M80 sits on a helix of our target, an SCP2 domain-containing protein from Saprospirales. Together with its neighbours M79, V82 and L83, this flexible methionine forms a greasy patch, with polar residues such as N77, K86 and Q92 nearby. We approach it with a nanobody. None of these binders has been made or tested, and both structures and outcomes are computed.

Here is the target: MTTKEVLMNLPKKVSPDAIEGVNTLFHFNLDGDDGENVTVGIKDGVAYSQEGLEGEPTCVVRAKSDNLMKILKGDMNPMMAVLTGKLKISNQGEMLKYAKLFGLM

And here is our starting nanobody: EVQLVESGGGLVQPGRSLTLSCAASGFTGGFGASGWYRQAPGKQRELVAAIDDKEKLNADSVKGRFTISRDNAKNSIYLQMNSLRPEDTALYYCARIAVISEDTFEQYWGQGTQVTVSS

We number sequentially along each chain, without an antibody scheme. Every mutation is in the binder, and each variant is built on, and compared with, the best design so far, which we call the incumbent.

## Variant 1

We begin in CDR2 with D52->Q. The aspartate hydrogen-bonds to the target's N77 and rests against M80. The mutation is expected to weaken binding. No reliable pose emerges, but glutamine is longer and uncharged, and may meet N77 less well.

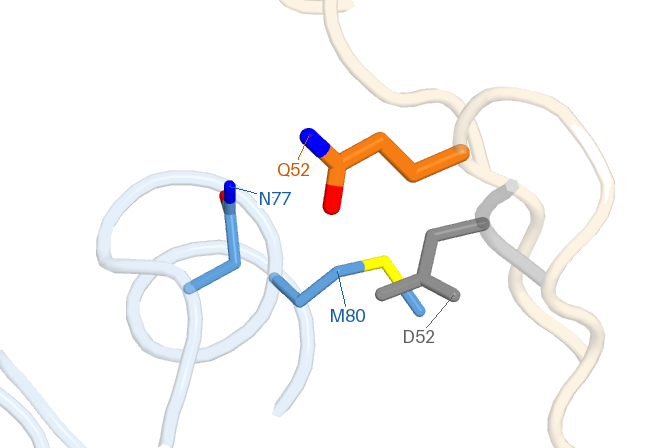
D52->Q beside target N77 and M80, with the old side chain gray, the new one orange and the target's residues blue. The close-ups each come from a single predicted structure, whose polar contacts are dashed; the text goes by what most predictions agree on, which may be fewer bonds.

## Variant 2

L57->G removes a CDR2 side chain lying against target M80. In the prediction, this variant behaves as a compromised binder. Its placement is uncertain; glycine may loosen the loop while offering nothing in exchange for the leucine's contact.

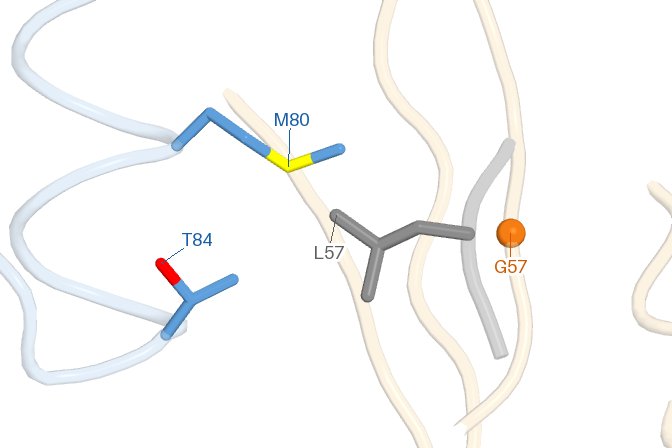
L57->G laid onto the incumbent's pose, with target M80 and T84.

## Variant 3

G35->P alters a CDR1 glycine that only grazes target L83. Compared with the incumbent, it is predicted to reduce affinity sharply. So slight a contact hardly explains that, and we have no trustworthy pose. Proline may distort the nanobody's own backbone.

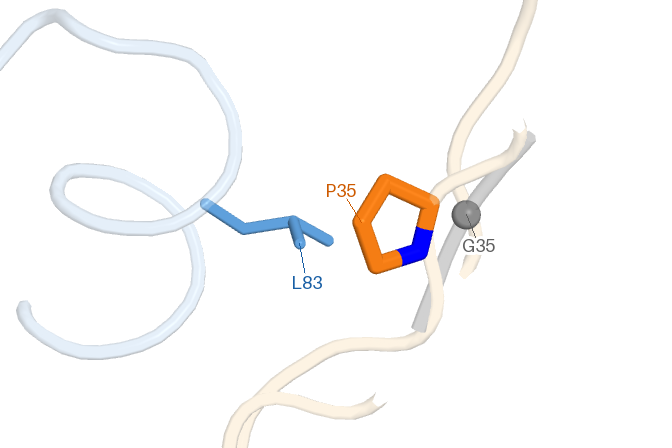
G35->P overlaid on the incumbent's pose, next to target L83.

## Variant 4

Now take D52->L + L57->I + V99->I. Both CDR2 residues touch target M80, D52 also bonds to N77, and V99 in CDR3 meets target M79. The modelled interface is likely far worse than the incumbent's. The new contacts are unresolved. Leucine cannot supply the aspartate's hydrogen bond, though we cannot blame one mutation alone.

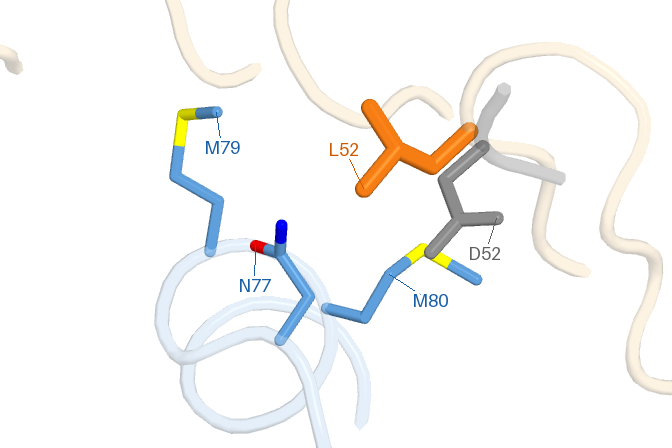
D52->L with target N77, M79 and M80.

## Variant 5

F105->H changes a CDR3 ring that lies against the target's Q92 and L96. Computationally, this binder compares unfavorably with the incumbent. Lacking a dependable pose, we can only infer that a smaller, more polar ring suits L96 less well.

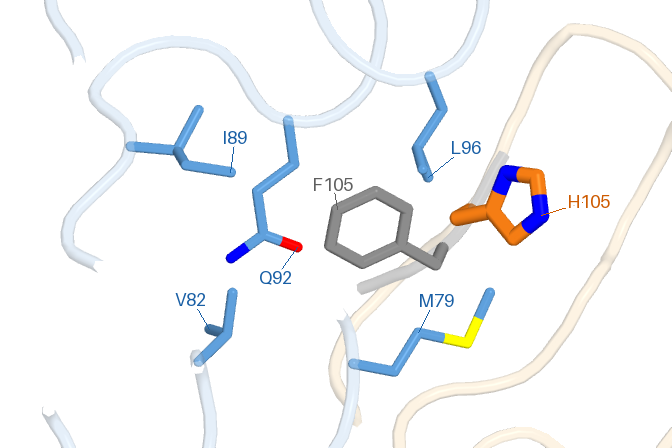
F105->H among target M79, V82, Q92 and L96.

## Variant 6

In I51->W + D52->E + F105->Q, the CDR2 isoleucine barely reaches target M80, while D52 engages target N77 and M80, and F105 covers target Q92 and L96. Relative to the incumbent, the predicted interaction is much weaker. No clear pose results. Added bulk, a longer acid and a missing ring could each contribute.

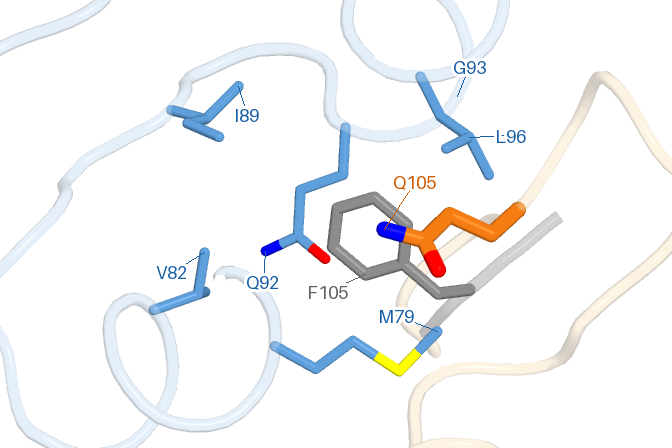
F105->Q facing target M79, V82, Q92 and L96.

## Variant 7

Back in CDR1, A33->N replaces an alanine nestled against target M79 and M80. This is expected to weaken binding. The geometry is uncertain, but a larger, polar amide plausibly sits poorly beside those methionines.

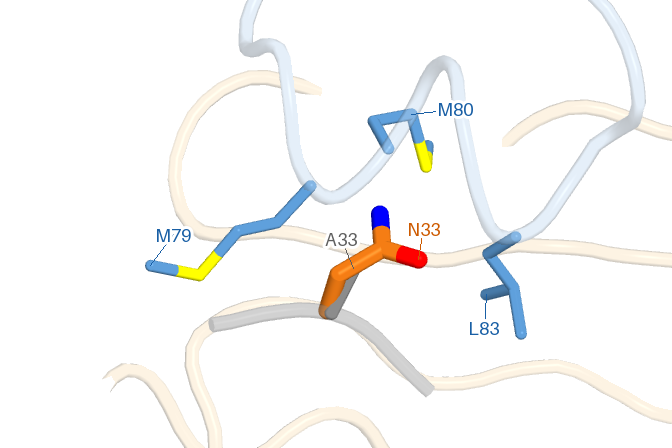
A33->N placed on the incumbent's pose, with target M79, M80 and L83.

## Variant 8

I97->L + V99->I + E106->R lies wholly in CDR3. I97 contacts target M79, V82 and L83, V99 shares M79, and E106 skims target Q92. The variant behaves, in the model, as the incumbent's equal, so we do not adopt it. L97 keeps the same partners, I99 has no steady contact, and R106 still skims Q92. Preserved hydrophobic packing at 97 may be why little changes.

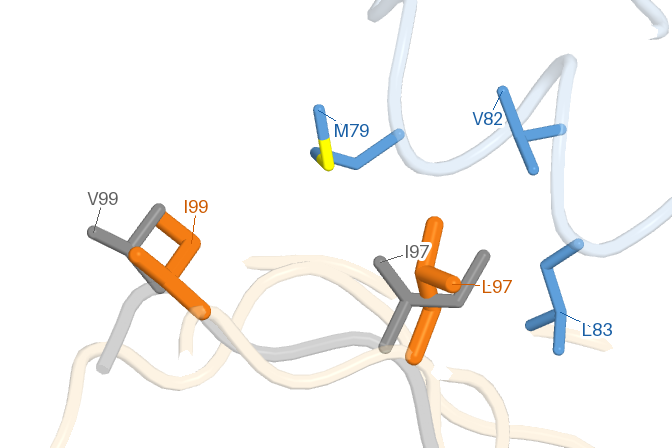
I97->L + V99->I against target M79, V82 and L83.

## Variant 9

V99->L enlarges the valine resting on target M79. Compared with the incumbent, it is predicted to preserve affinity, and the valine stays. Leucine reaches target L96 as well as M79, but the added contact brings no evident gain.

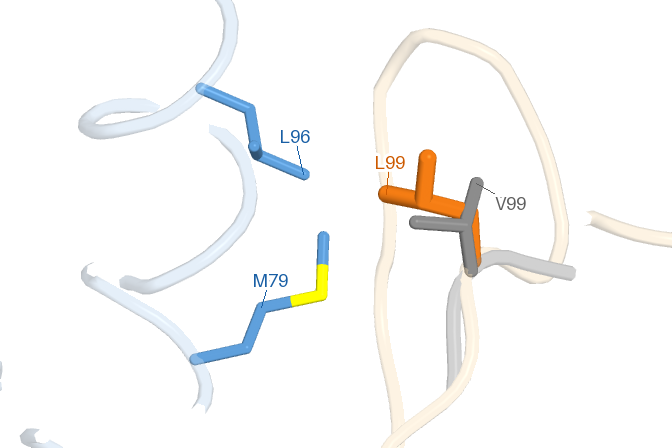
V99->L with target M79 and L96.

## Variant 10

F105->Y adds a hydroxyl to the ring touching target Q92 and L96. The computed interface is likely worse than the incumbent's. We cannot place the tyrosine reliably; perhaps its hydroxyl lacks room or a hydrogen-bonding partner.

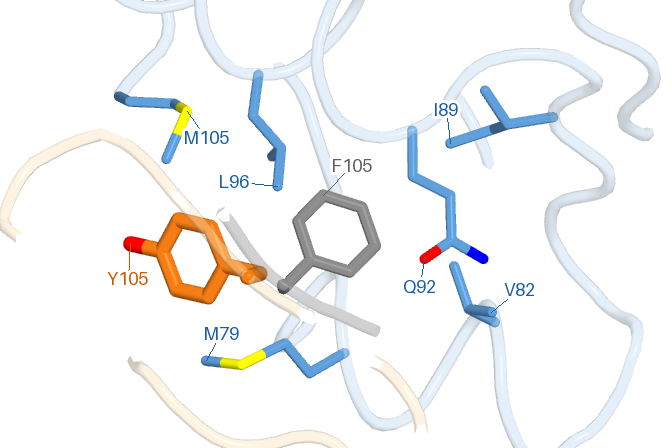
F105->Y near the target's M79, V82, Q92, L96 and M105.

## Variant 11

A50->W puts tryptophan where a CDR2 alanine meets target M80. Computationally, this binder fares far worse than the incumbent. There is no convincing pose, and the likely reason is crowding: an indole needs much more space than a methyl group.

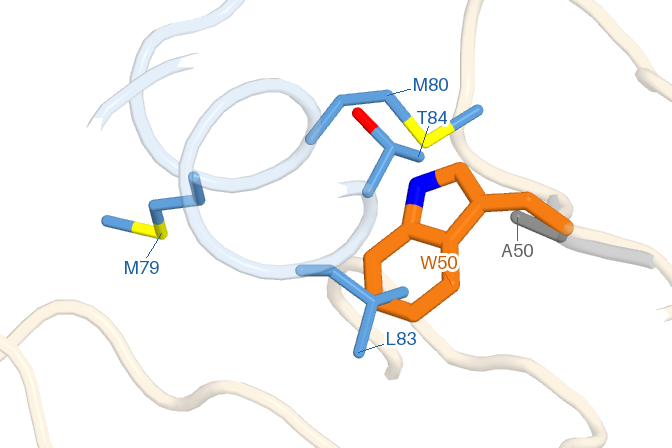
A50->W superimposed on the incumbent's pose, with target M79, M80, L83 and T84.

## Variant 12

Consider G32->I + D52->I + F105->T. The CDR1 glycine brushes target N77 and M79, D52 contacts target N77 and M80, and F105 meets target Q92 and L96. Together, the mutations make the predicted interaction much weaker. The pose is unsettled. Giving up both a hydrogen bond and an aromatic ring could suffice, so we learn little about position 32.

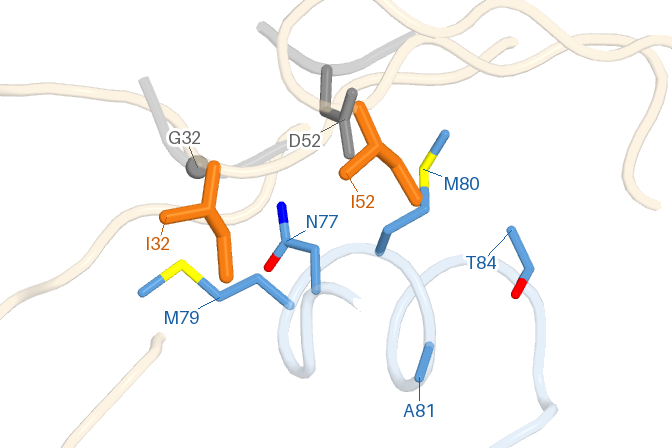
G32->I + D52->I laid onto the incumbent's pose, around target N77, M79 and M80.

## Variant 13

F105->N exchanges the ring on target Q92 and L96 for a small amide. It is expected to weaken binding. Again the contacts are uncertain, but alongside histidine and tyrosine, this suggests a preference for a large, wholly nonpolar side chain.

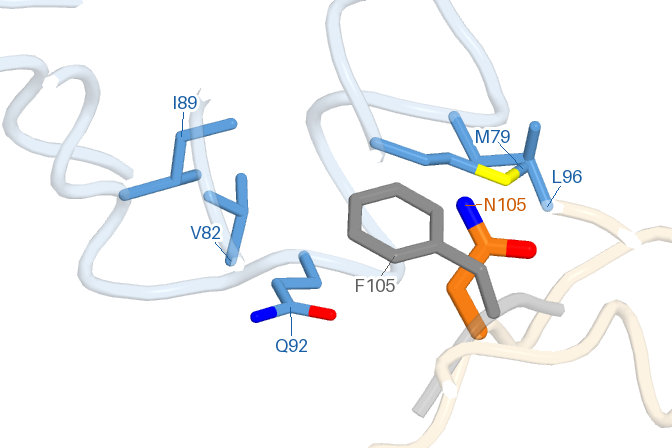
F105->N beside target M79, V82, Q92 and L96.

## Variant 14

L57->E + V99->I + T104->R changes the leucine on target M80, the valine on target M79, and a CDR3 threonine just brushing target L96. This variant behaves as an improved binder in the prediction and becomes the incumbent, with all three mutations carried forward.

E57 forms a salt bridge with the target's K86, while I99 and R104 only graze M79 and L96, respectively. Trading a greasy contact for a charge pair is a plausible explanation, and glycine at 57 offered no such trade. Still, no variant isolates the glutamate.

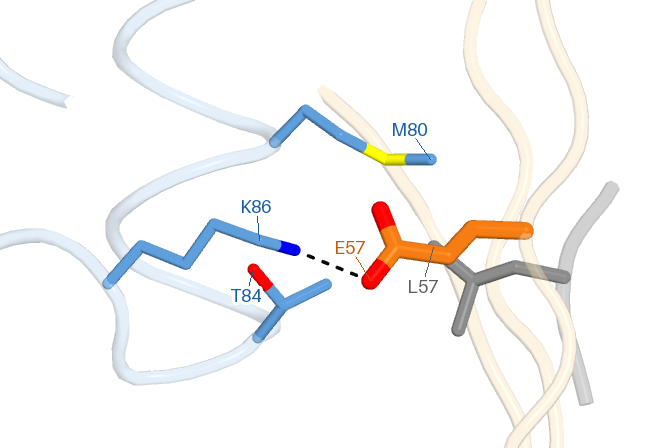
L57->E with target M80, T84 and K86.

## Variant 15

K56->R swaps a CDR2 lysine that scarcely touches target M80. Compared with the incumbent, it is predicted to preserve affinity, so we keep lysine. Arginine is just as peripheral and carries the same charge, which probably explains the tie.

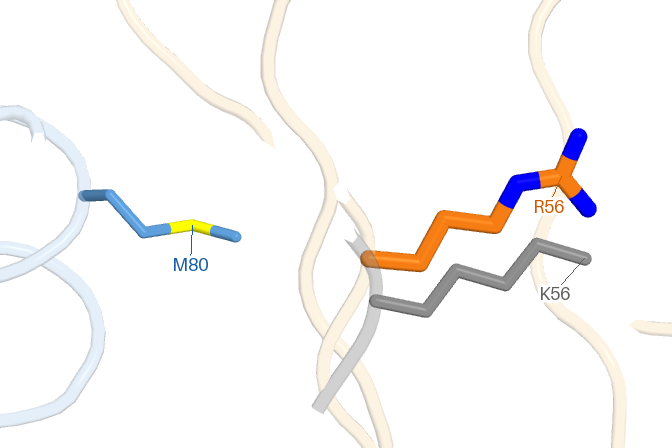
K56->R next to target M80.

## Variant 16

Q107->I replaces a CDR3 glutamine in glancing contact with target L83. The modelled interface is likely far better than the incumbent's, and this variant takes over.

Isoleucine packs against L83, a natural partner for a branched hydrocarbon. Elsewhere, the binder's D103 gains a backbone-to-backbone hydrogen bond with target G93, and the backbone of F105 bonds to target Q92, although framework residue Y37 loses its packing on L83. The benefit may therefore come partly from CDR3 settling differently on the target.

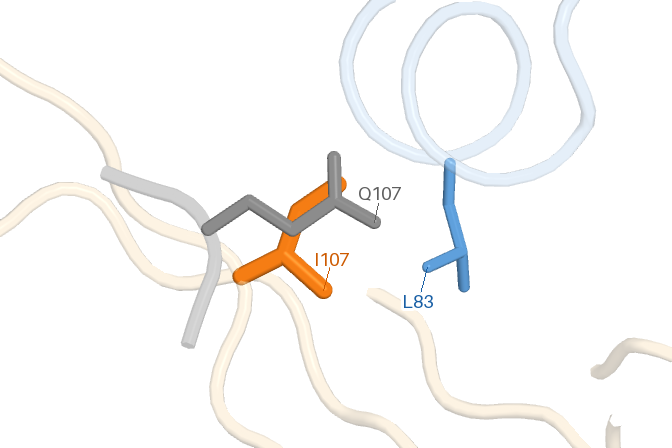
Q107->I alongside target L83.

## Variant 17

We turn to A33->Q + I97->A + I99->F. In the current incumbent, A33 touches target M80, I97 spans target M79, V82 and L83, and I99 now rests on target M79 and L96. Computationally, this binder compares very unfavorably, and we set it aside.

Q33 reaches both methionines, but A97 barely reaches M79 and L83, and F99 keeps only M79. The binder's F105 also loses contact with target M95 and L96. A hollow at 97 and extra bulk nearby may unseat the loop, though we cannot separate these effects.

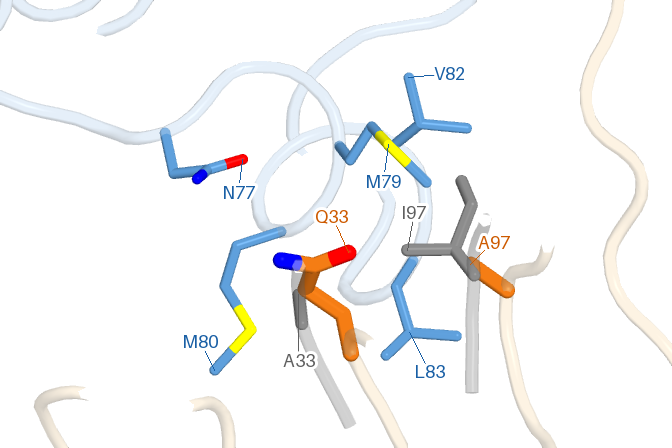
A33->Q + I97->A with target N77, M79, M80, V82 and L83.

## Variant 18

G32->S gives a small side chain to the CDR1 glycine, which in the incumbent lightly touches target N77. It makes the predicted interaction stronger, and we keep it. S32 hydrogen-bonds through its backbone to N77 and packs against target M79. Serine may steady the loop while adding little bulk; the earlier isoleucine here came with other mutations, so it sets no firm size limit.

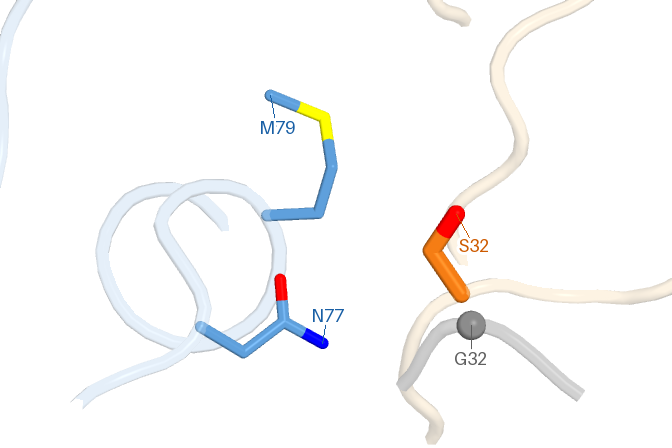
G32->S beside target N77 and M79.

## What this target wants

The best design of the series is variant 18, carrying G32->S + L57->E + V99->I + T104->R + Q107->I. It is predicted to bind far better than the start, and its interface is modelled with confidence.

Here is its sequence: EVQLVESGGGLVQPGRSLTLSCAASGFTGGFSASGWYRQAPGKQRELVAAIDDKEKENADSVKGRFTISRDNAKNSIYLQMNSLRPEDTALYYCARIAIISEDRFEIYWGQGTQVTVSS

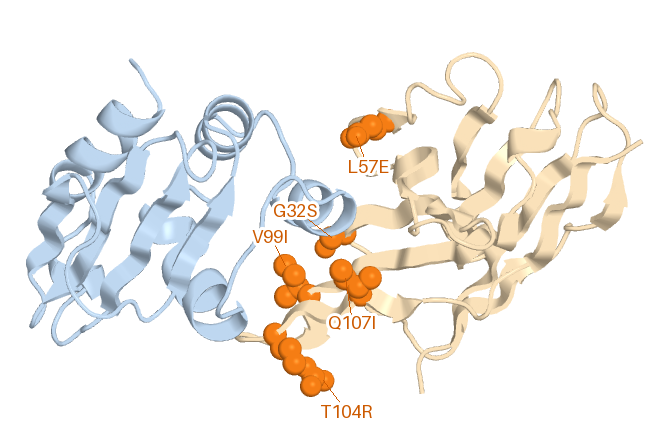
The whole final complex, with the target pale blue, the binder pale orange and the side chains that differ from the start as orange spheres.

The predictions favor a hydrophobic CDR3 face. The binder's I97 covers target M79, V82 and L83, I99 meets target M79 and L96, and F105 spans target M79, V82, Q92 and L96. Leucine appears acceptable at 97, and valine, leucine or isoleucine at 99, but phenylalanine outranks every replacement tried at 105. Isoleucine is strongly favored over glutamine at 107, although its packing on L83 is not among the final model's main contacts.

Around target M80, the predictions favor small binder residues, with alanine at 33 and 50. The framework helps too: L47 lies on target T84, and Y37 bonds to the backbone of target L83. At the polar rim, the binder's S32 and D52 bond to target N77, its K54 bonds to the backbone of target G74, and its E57 pairs with target K86.

What the predictions would have us avoid in the binder is bulk at 50, an amide at 33, proline at 35, glycine at 57, polar groups at 105, replacing the aspartate at 52 and, less certainly, shrinking the side chain at 97.